Changing a minibinder against an Actinomycetes protein

The target is an integron-associated effector binding protein domain-containing protein from Actinomycetes.

Target sequence: MTITPRQFRAETFTVLGDGIRTNGAASAADIPALWKKVLTDDALSAVPGRLADDVYAVYTNLEHAGRSREGWFTFIIGVAVDPSTIIPEGMTMTSVPASERLEFAVPDRDPARVLEAWKAAWDYDDARKTFICEYERYGADGSVSVNLGVN

Starting binder: NKKKKKNKKRYERVMERLKKFEDPRIVAIILSSLMKSILSIIQDAKKKGATKKAKKKAKKRIEEVEDKFFDFAEDFLDQ

Co-folded model of the target and the binder:
């Protein structure tokens, strides 16, 4: 099944939550642990300056712009916040810069199908892709999507 | 238990292949999707009172999600 993205203009927004610096070798341990912490500890409900209930899983700060399979990157599970928010110890904040975005909606709003949206995103041949702050969005309304920046 | 041991070996082989993929994020993307799905199923079962029926249904759904994870990862690697 092919997912056709929608394009829209997004302004800069800020994500705050639990983050980790990881790579391909470490991710097998790091990623499950981070999701478990976020979902079982209800950690995001206490994030200061929270503007909305949508949850973002952001892939950012890629070493070598993601060209090296051994490159480190930052992974953040968080929520949109006021950019003036003071960062609690142990949390991570990132700015998702203003850009045009391609949003690949996950069929049936089913989180178990998010990889179909990632495959569609990877197969979408668009030279405009920035590879800056790509993310999964888990909307408060139950929507799920994969979001890429484009020029 | 033989099924669980088979799945563990399959998982280890898939993860080893994924670590060799060009995009350093691939393991994280695939595991993030898997973990979010599994934990959401568990949370839904808890909201329904964690009854015997709800737990049995959750186990079945988790097995289905894991099977789809293996199918996706293997198909992706075989491209």
């Amino acid at each position: 099944m092919t997912i056709t993205p929608r394009q829209f203009r997004a302004e800069t927004f800020t994500v705050l939550g639990d983050g980790i610096r990881t790579n391909g070798a470490a991710s097998a341990a790091d990623i499950p642990a981070l999701w478990k912490k976020v979902l079982t500890d209800d950690a995001l409900s206490a994030v200061p300056g929270r503007l909305a209930d949508d949850v973002y899983a952001v892939y950012t700060n890629l070493e070598h712009a993601g060209r090296s399979r051994e490159g480190w990157f930052t992974f953040i599970i968080g929520v949109a916040v006021d950019p003036s928010t003071i960062i609690p110890e142990g949390m991570t904040m990132t700015s998702v810069p203003a850009s045009e975005r391609l949003e690949f909606a996950v069929p049936d709003r089913d989180p178990a199908r998010v990889l179909e949206a990632w495959k569609a995103a990877w197969d979408y041949d668009d030279a405009r892709k920035t590879f800056i702050c790509e993310y999964e969005r888990y909307g408060a309304d139950g929507s799920v999507s994969v979001n890429l920046g484009v020029n | 238990n033989k099924k669980k041991k088979k799945n563990k070996k399959r998982y280890e082989r898939v993860m080893e292949r994924l670590k060799k993929f060009e995009d350093p994020r691939i393991v994280a993307i695939i595991l993030s999707s898997l973990m979010k799905s599994i934990l959401s199923i568990i949370q839904d079962a808890k909201k329904k009172g964690a009854t015997k029926k709800a737990k049995k249904k959750a186990k079945k759904r988790i097995e289905e999600v894991e099977d789809k994870f293996f199918d996706f990862a293997e198909d992706f690697l075989d491209q």

Every structure and effect on binding below is a computed prediction, not a measurement.

What happens with F to R at position 72, in the binder's third helix?

Prediction: The modelled interface improves. The phenylalanine rests against target L115 and K119, whereas the arginine lies against target A112 and hydrogen bonds to its backbone. Binder F21 and D23 also gain contact with target W122, so the benefit may extend beyond the new bond. This variant becomes the template, the best design so far, on which further changes are made and judged.

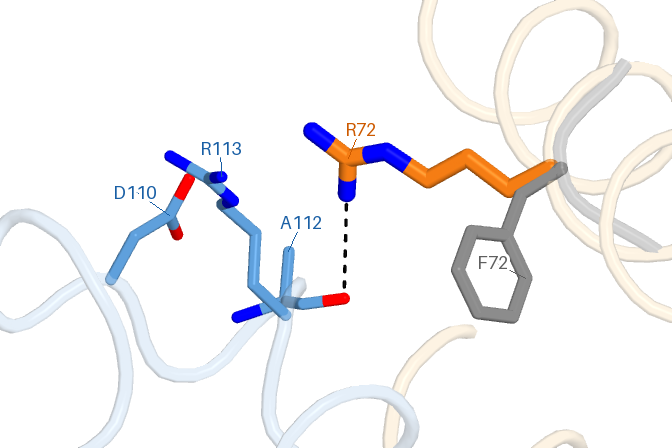
F to R at position 72 near target D110, A112 and R113, with the old binder overlaid on the new pose (old side chain gray, new orange, target blue). Only one of the repeated predictions is pictured each time, with dashes for its possible hydrogen bonds; the description keeps to bonds found in a majority of the models.

How does D to K at position 23, in the loop before the second helix, fare?

Prediction: It is strongly disfavored by the calculation. The aspartate sits against target W122 and hydrogen bonds to it, while the lysine only grazes that ring. Binder F21 loses W122 too. Lysine's side chain cannot accept a hydrogen bond from tryptophan, which may explain the cost.

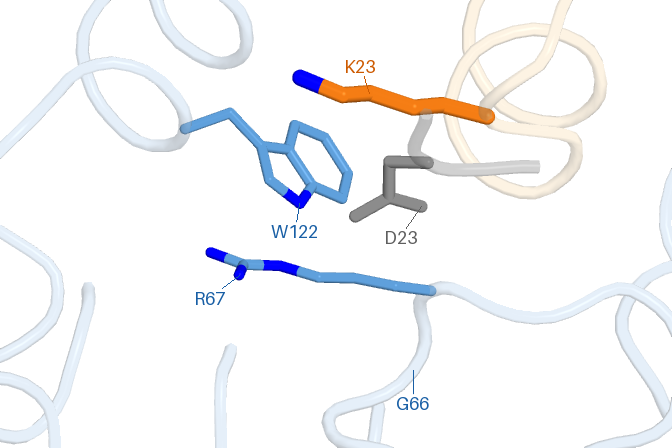
D to K at position 23, with target G66, R67 and W122.

What about E to L at position 22 together with L to Y at position 31?

Prediction: The pair is predicted to destabilize the complex severely. In the template, loop residue E22 just brushes target R67, and L31, on the second helix, lies against target A28 and P32. The variant cannot be placed reliably on the target, and this result alone cannot divide the blame.

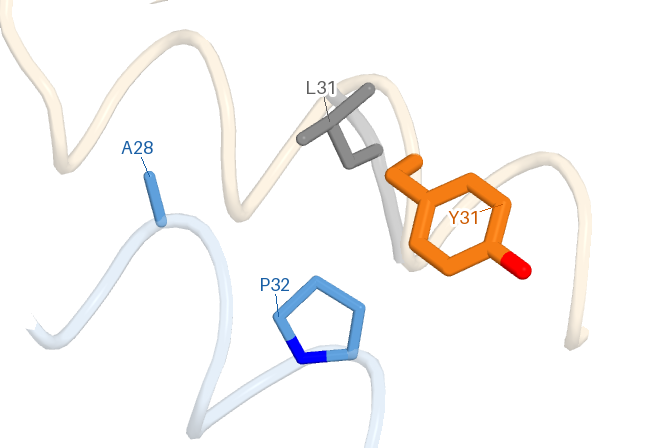
L to Y at position 31, with target A28 and P32.

What does S to Q at position 32, in the second helix, do?

Prediction: The modelled interaction gets weaker. Serine touches target W35. The longer glutamine keeps that contact, reaches target I31 and hydrogen bonds to target W35 and E136. These added contacts do not explain the decline.

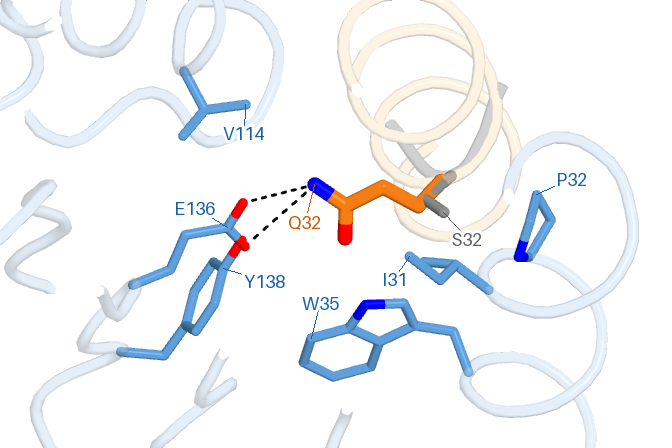
S to Q at position 32, with target I31, W35 and E136.

What follows from R to E at position 25 plus L to Y at position 39, both in the second helix?

Prediction: Predicted binding is sharply reduced. Binder R25 lies against target Y59 and F73 and forms a salt bridge with E134. Glutamate gives up all of this, merely skimming target S27 and R69. The tyrosine keeps the leucine's contact with target L39 but loses target K36 and T40. Reversing the charge opposite E134 is a plausible cause, though neither change is tested alone.

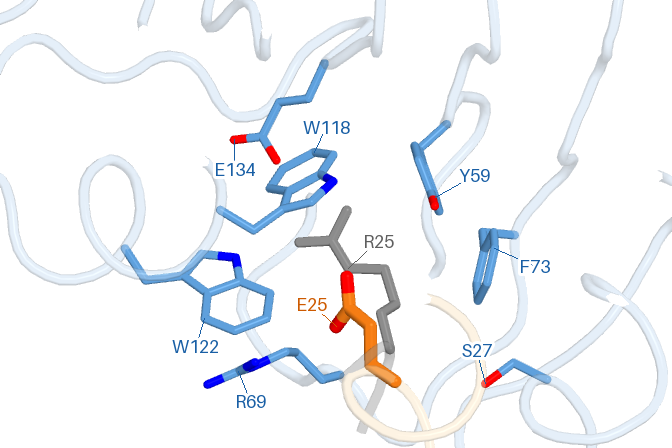
R to E at position 25, with target Y59, F73 and E134.

How does the same helix respond to A to T at position 28?

Prediction: The modelled interface deteriorates badly. Alanine nestles against target S27 and I31. Threonine keeps both and adds hydrogen bonds to target S27 and A28, but binder R25 loses target F73. The branched side chain may be too bulky for a close fit here.

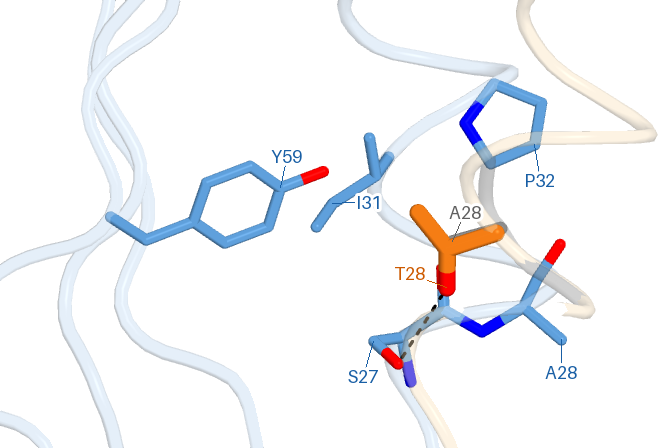
A to T at position 28, with target S27, A28 and I31.

And A to D at position 28, combined with I to V at position 29?

Prediction: The calculation heavily disfavors the combination. In the template, A28 meets target S27 and I31, and I29 meets target W118 and W122. The variant has no dependable bound arrangement. Burying a charge and trimming a hydrophobic side chain could each contribute.

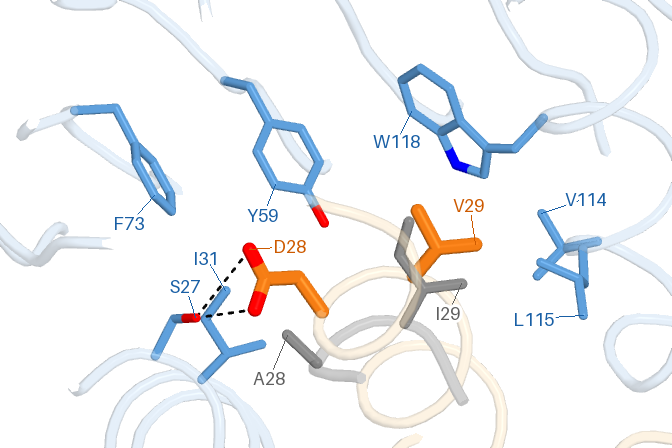
A to D at position 28 and I to V at position 29, with target S27, I31 and W118.

What is the effect of D to S at position 23?

Prediction: Predicted binding is greatly reduced. Aspartate hydrogen bonds to target W122, but with serine the binder's placement is too uncertain to read contacts. Since lysine also does poorly, polarity alone seems insufficient, and aspartate's reach or charge may matter.

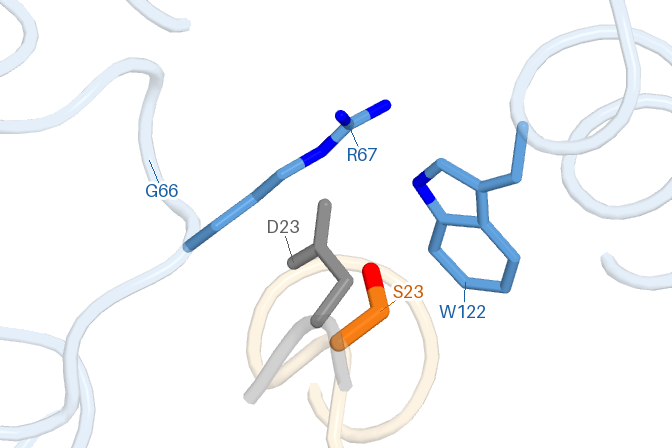
D to S at position 23, overlaid on the template's pose, with target G66, R67 and W122.

What does L to Y at position 31 do by itself?

Prediction: It is predicted to destabilize the complex. Leucine touches target A28 and P32, while tyrosine keeps only P32, suggesting that a flat ring fits this small nonpolar patch less well. The loss is milder than when position 22 changes with it.

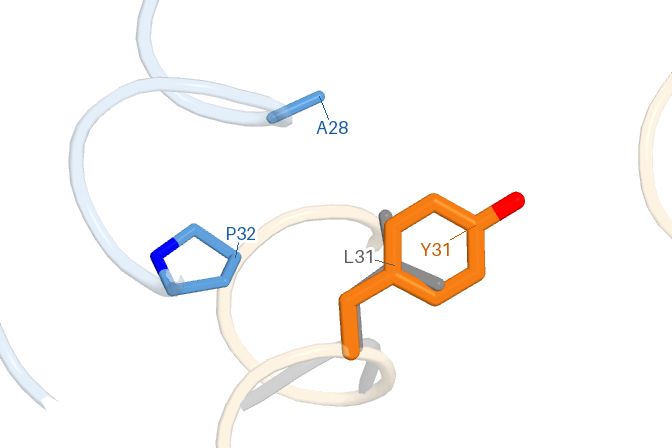
L to Y at position 31 alone, with target A28 and P32.

How about F to Y at position 21, in the loop, with I to Q at position 29?

Prediction: The modelled interaction weakens. Residue 21 leaves target W122 and makes a backbone hydrogen bond with target R69. The glutamine stays against target W118, touches Y59 and hydrogen bonds to W122 and E134, while binder D23 loses its hold on W122. The new polar bonds may not repay the disturbed packing, though either change could be responsible.

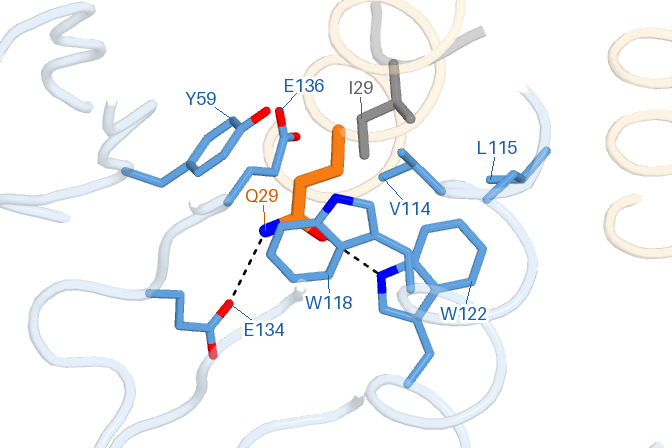
I to Q at position 29, with target Y59, W118, W122 and E134.

What happens with I to L at position 29?

Prediction: This variant is strongly disfavored by the calculation. Isoleucine lies against target W118 and W122, whereas the leucine variant yields no trustworthy placement. The two are alike in size and hydrophobicity, so the branching of the side chain probably matters beside these rings.

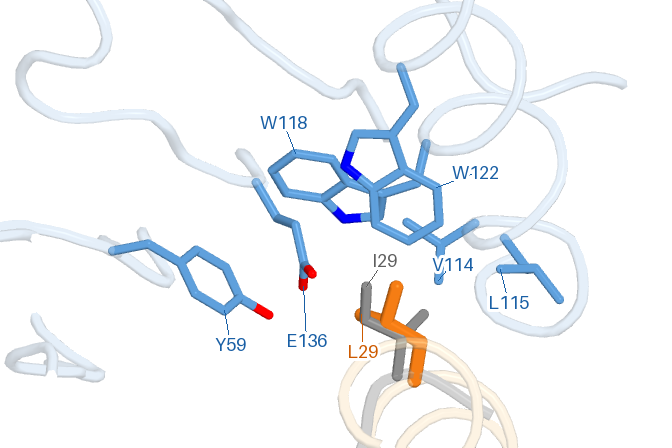
I to L at position 29, with target Y59, W118 and W122.

What comes of E to Y at position 22 and K to R at position 36?

Prediction: Predicted binding drops steeply. In the template, E22 hardly meets the target, while K36, on the second helix, rests on target W35 and L39 and hydrogen bonds to Y138. How the variant sits is unresolved, so contacts offer no explanation.

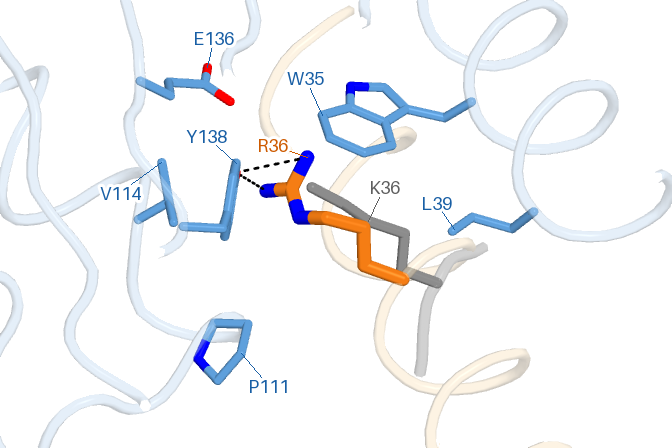
K to R at position 36, with target W35, L39 and Y138.

What about K to Y at position 36 and Q to A at position 43?

Prediction: The modelled interaction gets much stronger. Tyrosine keeps the lysine's contacts with target W35 and L39, adds P111, and lies against Y138 in place of the hydrogen bond. Farther along the helix, Q43 only skims target L39, and alanine makes no lasting contact. An aromatic ring filling this largely hydrophobic patch is the likelier explanation, but alanine also favors helices and neither change is isolated. Both join R72 in the new template.

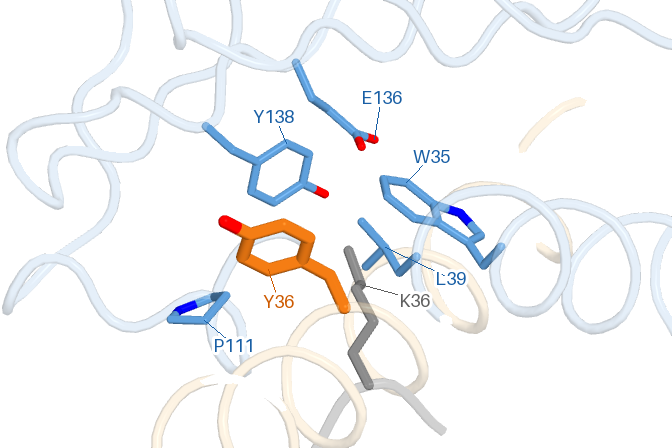
K to Y at position 36, with target W35, L39, P111 and Y138.

How does this template take D to P at position 23?

Prediction: The modelled interface deteriorates markedly. Proline still touches target W122 but lacks aspartate's hydrogen bond, and binder F21 slips off that ring. Together with lysine and serine, this suggests that aspartate holds the loop in place against W122.

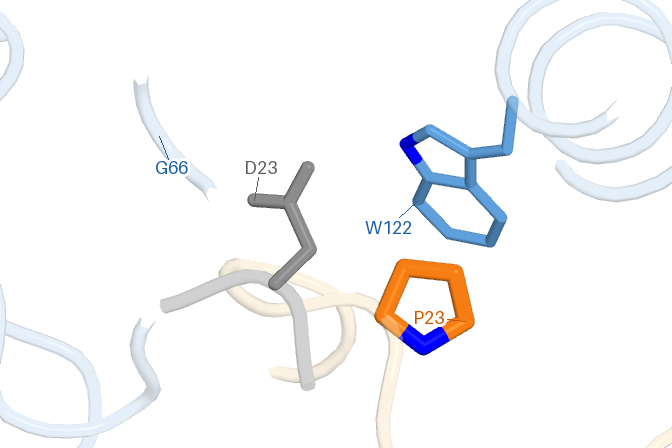
D to P at position 23, with target G66 and W122.

What does E to L at position 22 do alone?

Prediction: It is predicted to destabilize the complex substantially. Glutamate lightly brushes the target loop from G66 to R69, whereas leucine settles on target W122. Binder F21 loses that ring, D23 loses its hydrogen bond to it, and K20 loses its backbone bond with target R69. A new hydrophobic residue seems to compete for W122 and rearrange the loop.

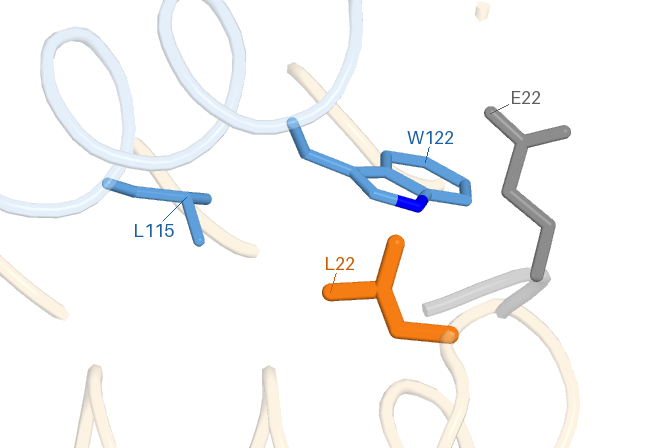
E to L at position 22, with the old binder overlaid on the new pose, near target L115 and W122.

What results from L to N at position 31 with Y to E at position 36?

Prediction: The modelled interaction becomes far weaker. Asparagine keeps target I31 but loses A28 and P32. Glutamate keeps target P111, loses W35, L39 and Y138, and brings its negative charge close to target D110. Lost hydrophobic contact and charge repulsion probably both count, in unknown shares.

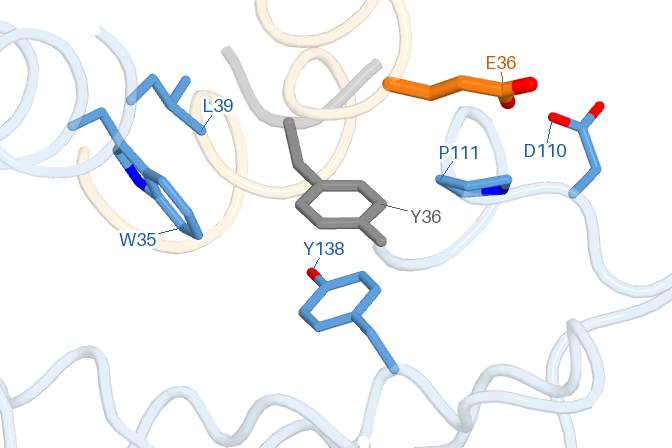
Y to E at position 36, with target W35, L39, D110, P111 and Y138.

What happens with R to F at position 72, which restores the starting residue?

Prediction: Predicted binding is much reduced. In this template, R72 forms a salt bridge with target D110 and lies along A112 and R113. Phenylalanine sits instead on target L115, E116 and K119, and binder F21 and D23 lose their packing against W122. This mirrors the first variant and suggests that arginine helps seat the whole binder.

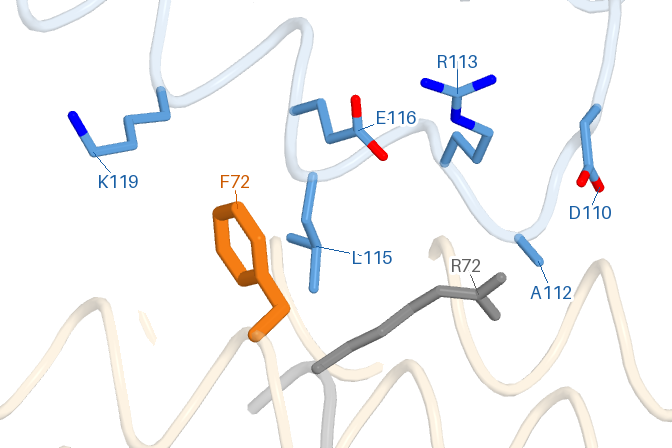
R to F at position 72, with target D110, A112, R113, L115, E116 and K119.

How does I to K at position 26, early in the second helix, fare?

Prediction: The calculation disfavors it by a wide margin. Both side chains touch target W122, but with lysine, binder F21 and D23 let go of that ring and the E22 backbone bonds to target S68 and R69. Isoleucine may support a cluster around W122 that a flexible, charged residue cannot.

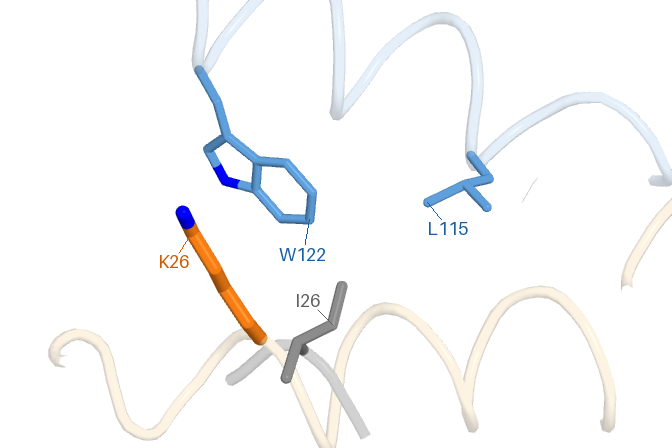
I to K at position 26, with target L115 and W122.

The best design overall carries F to R at position 72, K to Y at position 36 and Q to A at position 43. Its predicted binding is greatly improved over the start, and its interface is modelled with confidence.

Final binder: NKKKKKNKKRYERVMERLKKFEDPRIVAIILSSLMYSILSIIADAKKKGATKKAKKKAKKRIEEVEDKFFDRAEDFLDQ

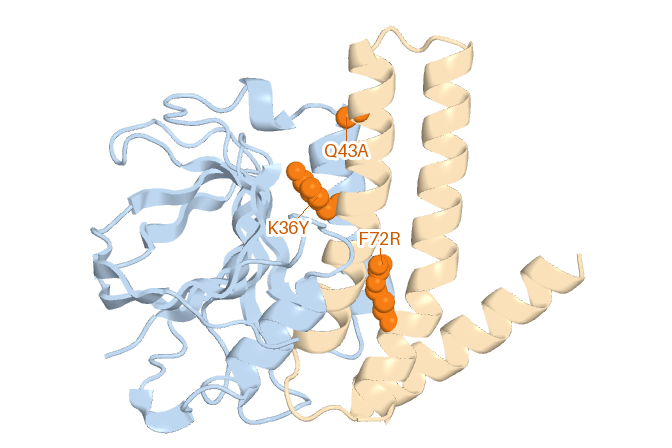
The final complex, with the target pale blue, the binder pale orange and the changed side chains as orange spheres.

The predictions favor a binder whose second helix lays closely fitting side chains across the target's aromatic surface. That means isoleucine at positions 26 and 29 against target W122, a small alanine at 28 against I31, and leucine at 31 against P32. Tyrosine at 36, favored together with alanine at 43, covers target W35, L39, P111 and Y138. Arginines at binder positions 25 and 72 pair with target E134 and D110, with the evidence clearest for 72. In the binder's loop, the predictions favor F21 and D23 on target W122, with glutamate kept at 22.

They argue against replacing binder D23, making position 22 hydrophobic, enlarging 28 or 32, reshaping 29, or putting lysine at 26 or tyrosine at 31. Paired changes also caution against acidic residues at 25 and 36. Extra hydrogen bonds are no guarantee of a better modelled interface, and many disfavored variants share one feature: the binder's loop loses its grip on target W122.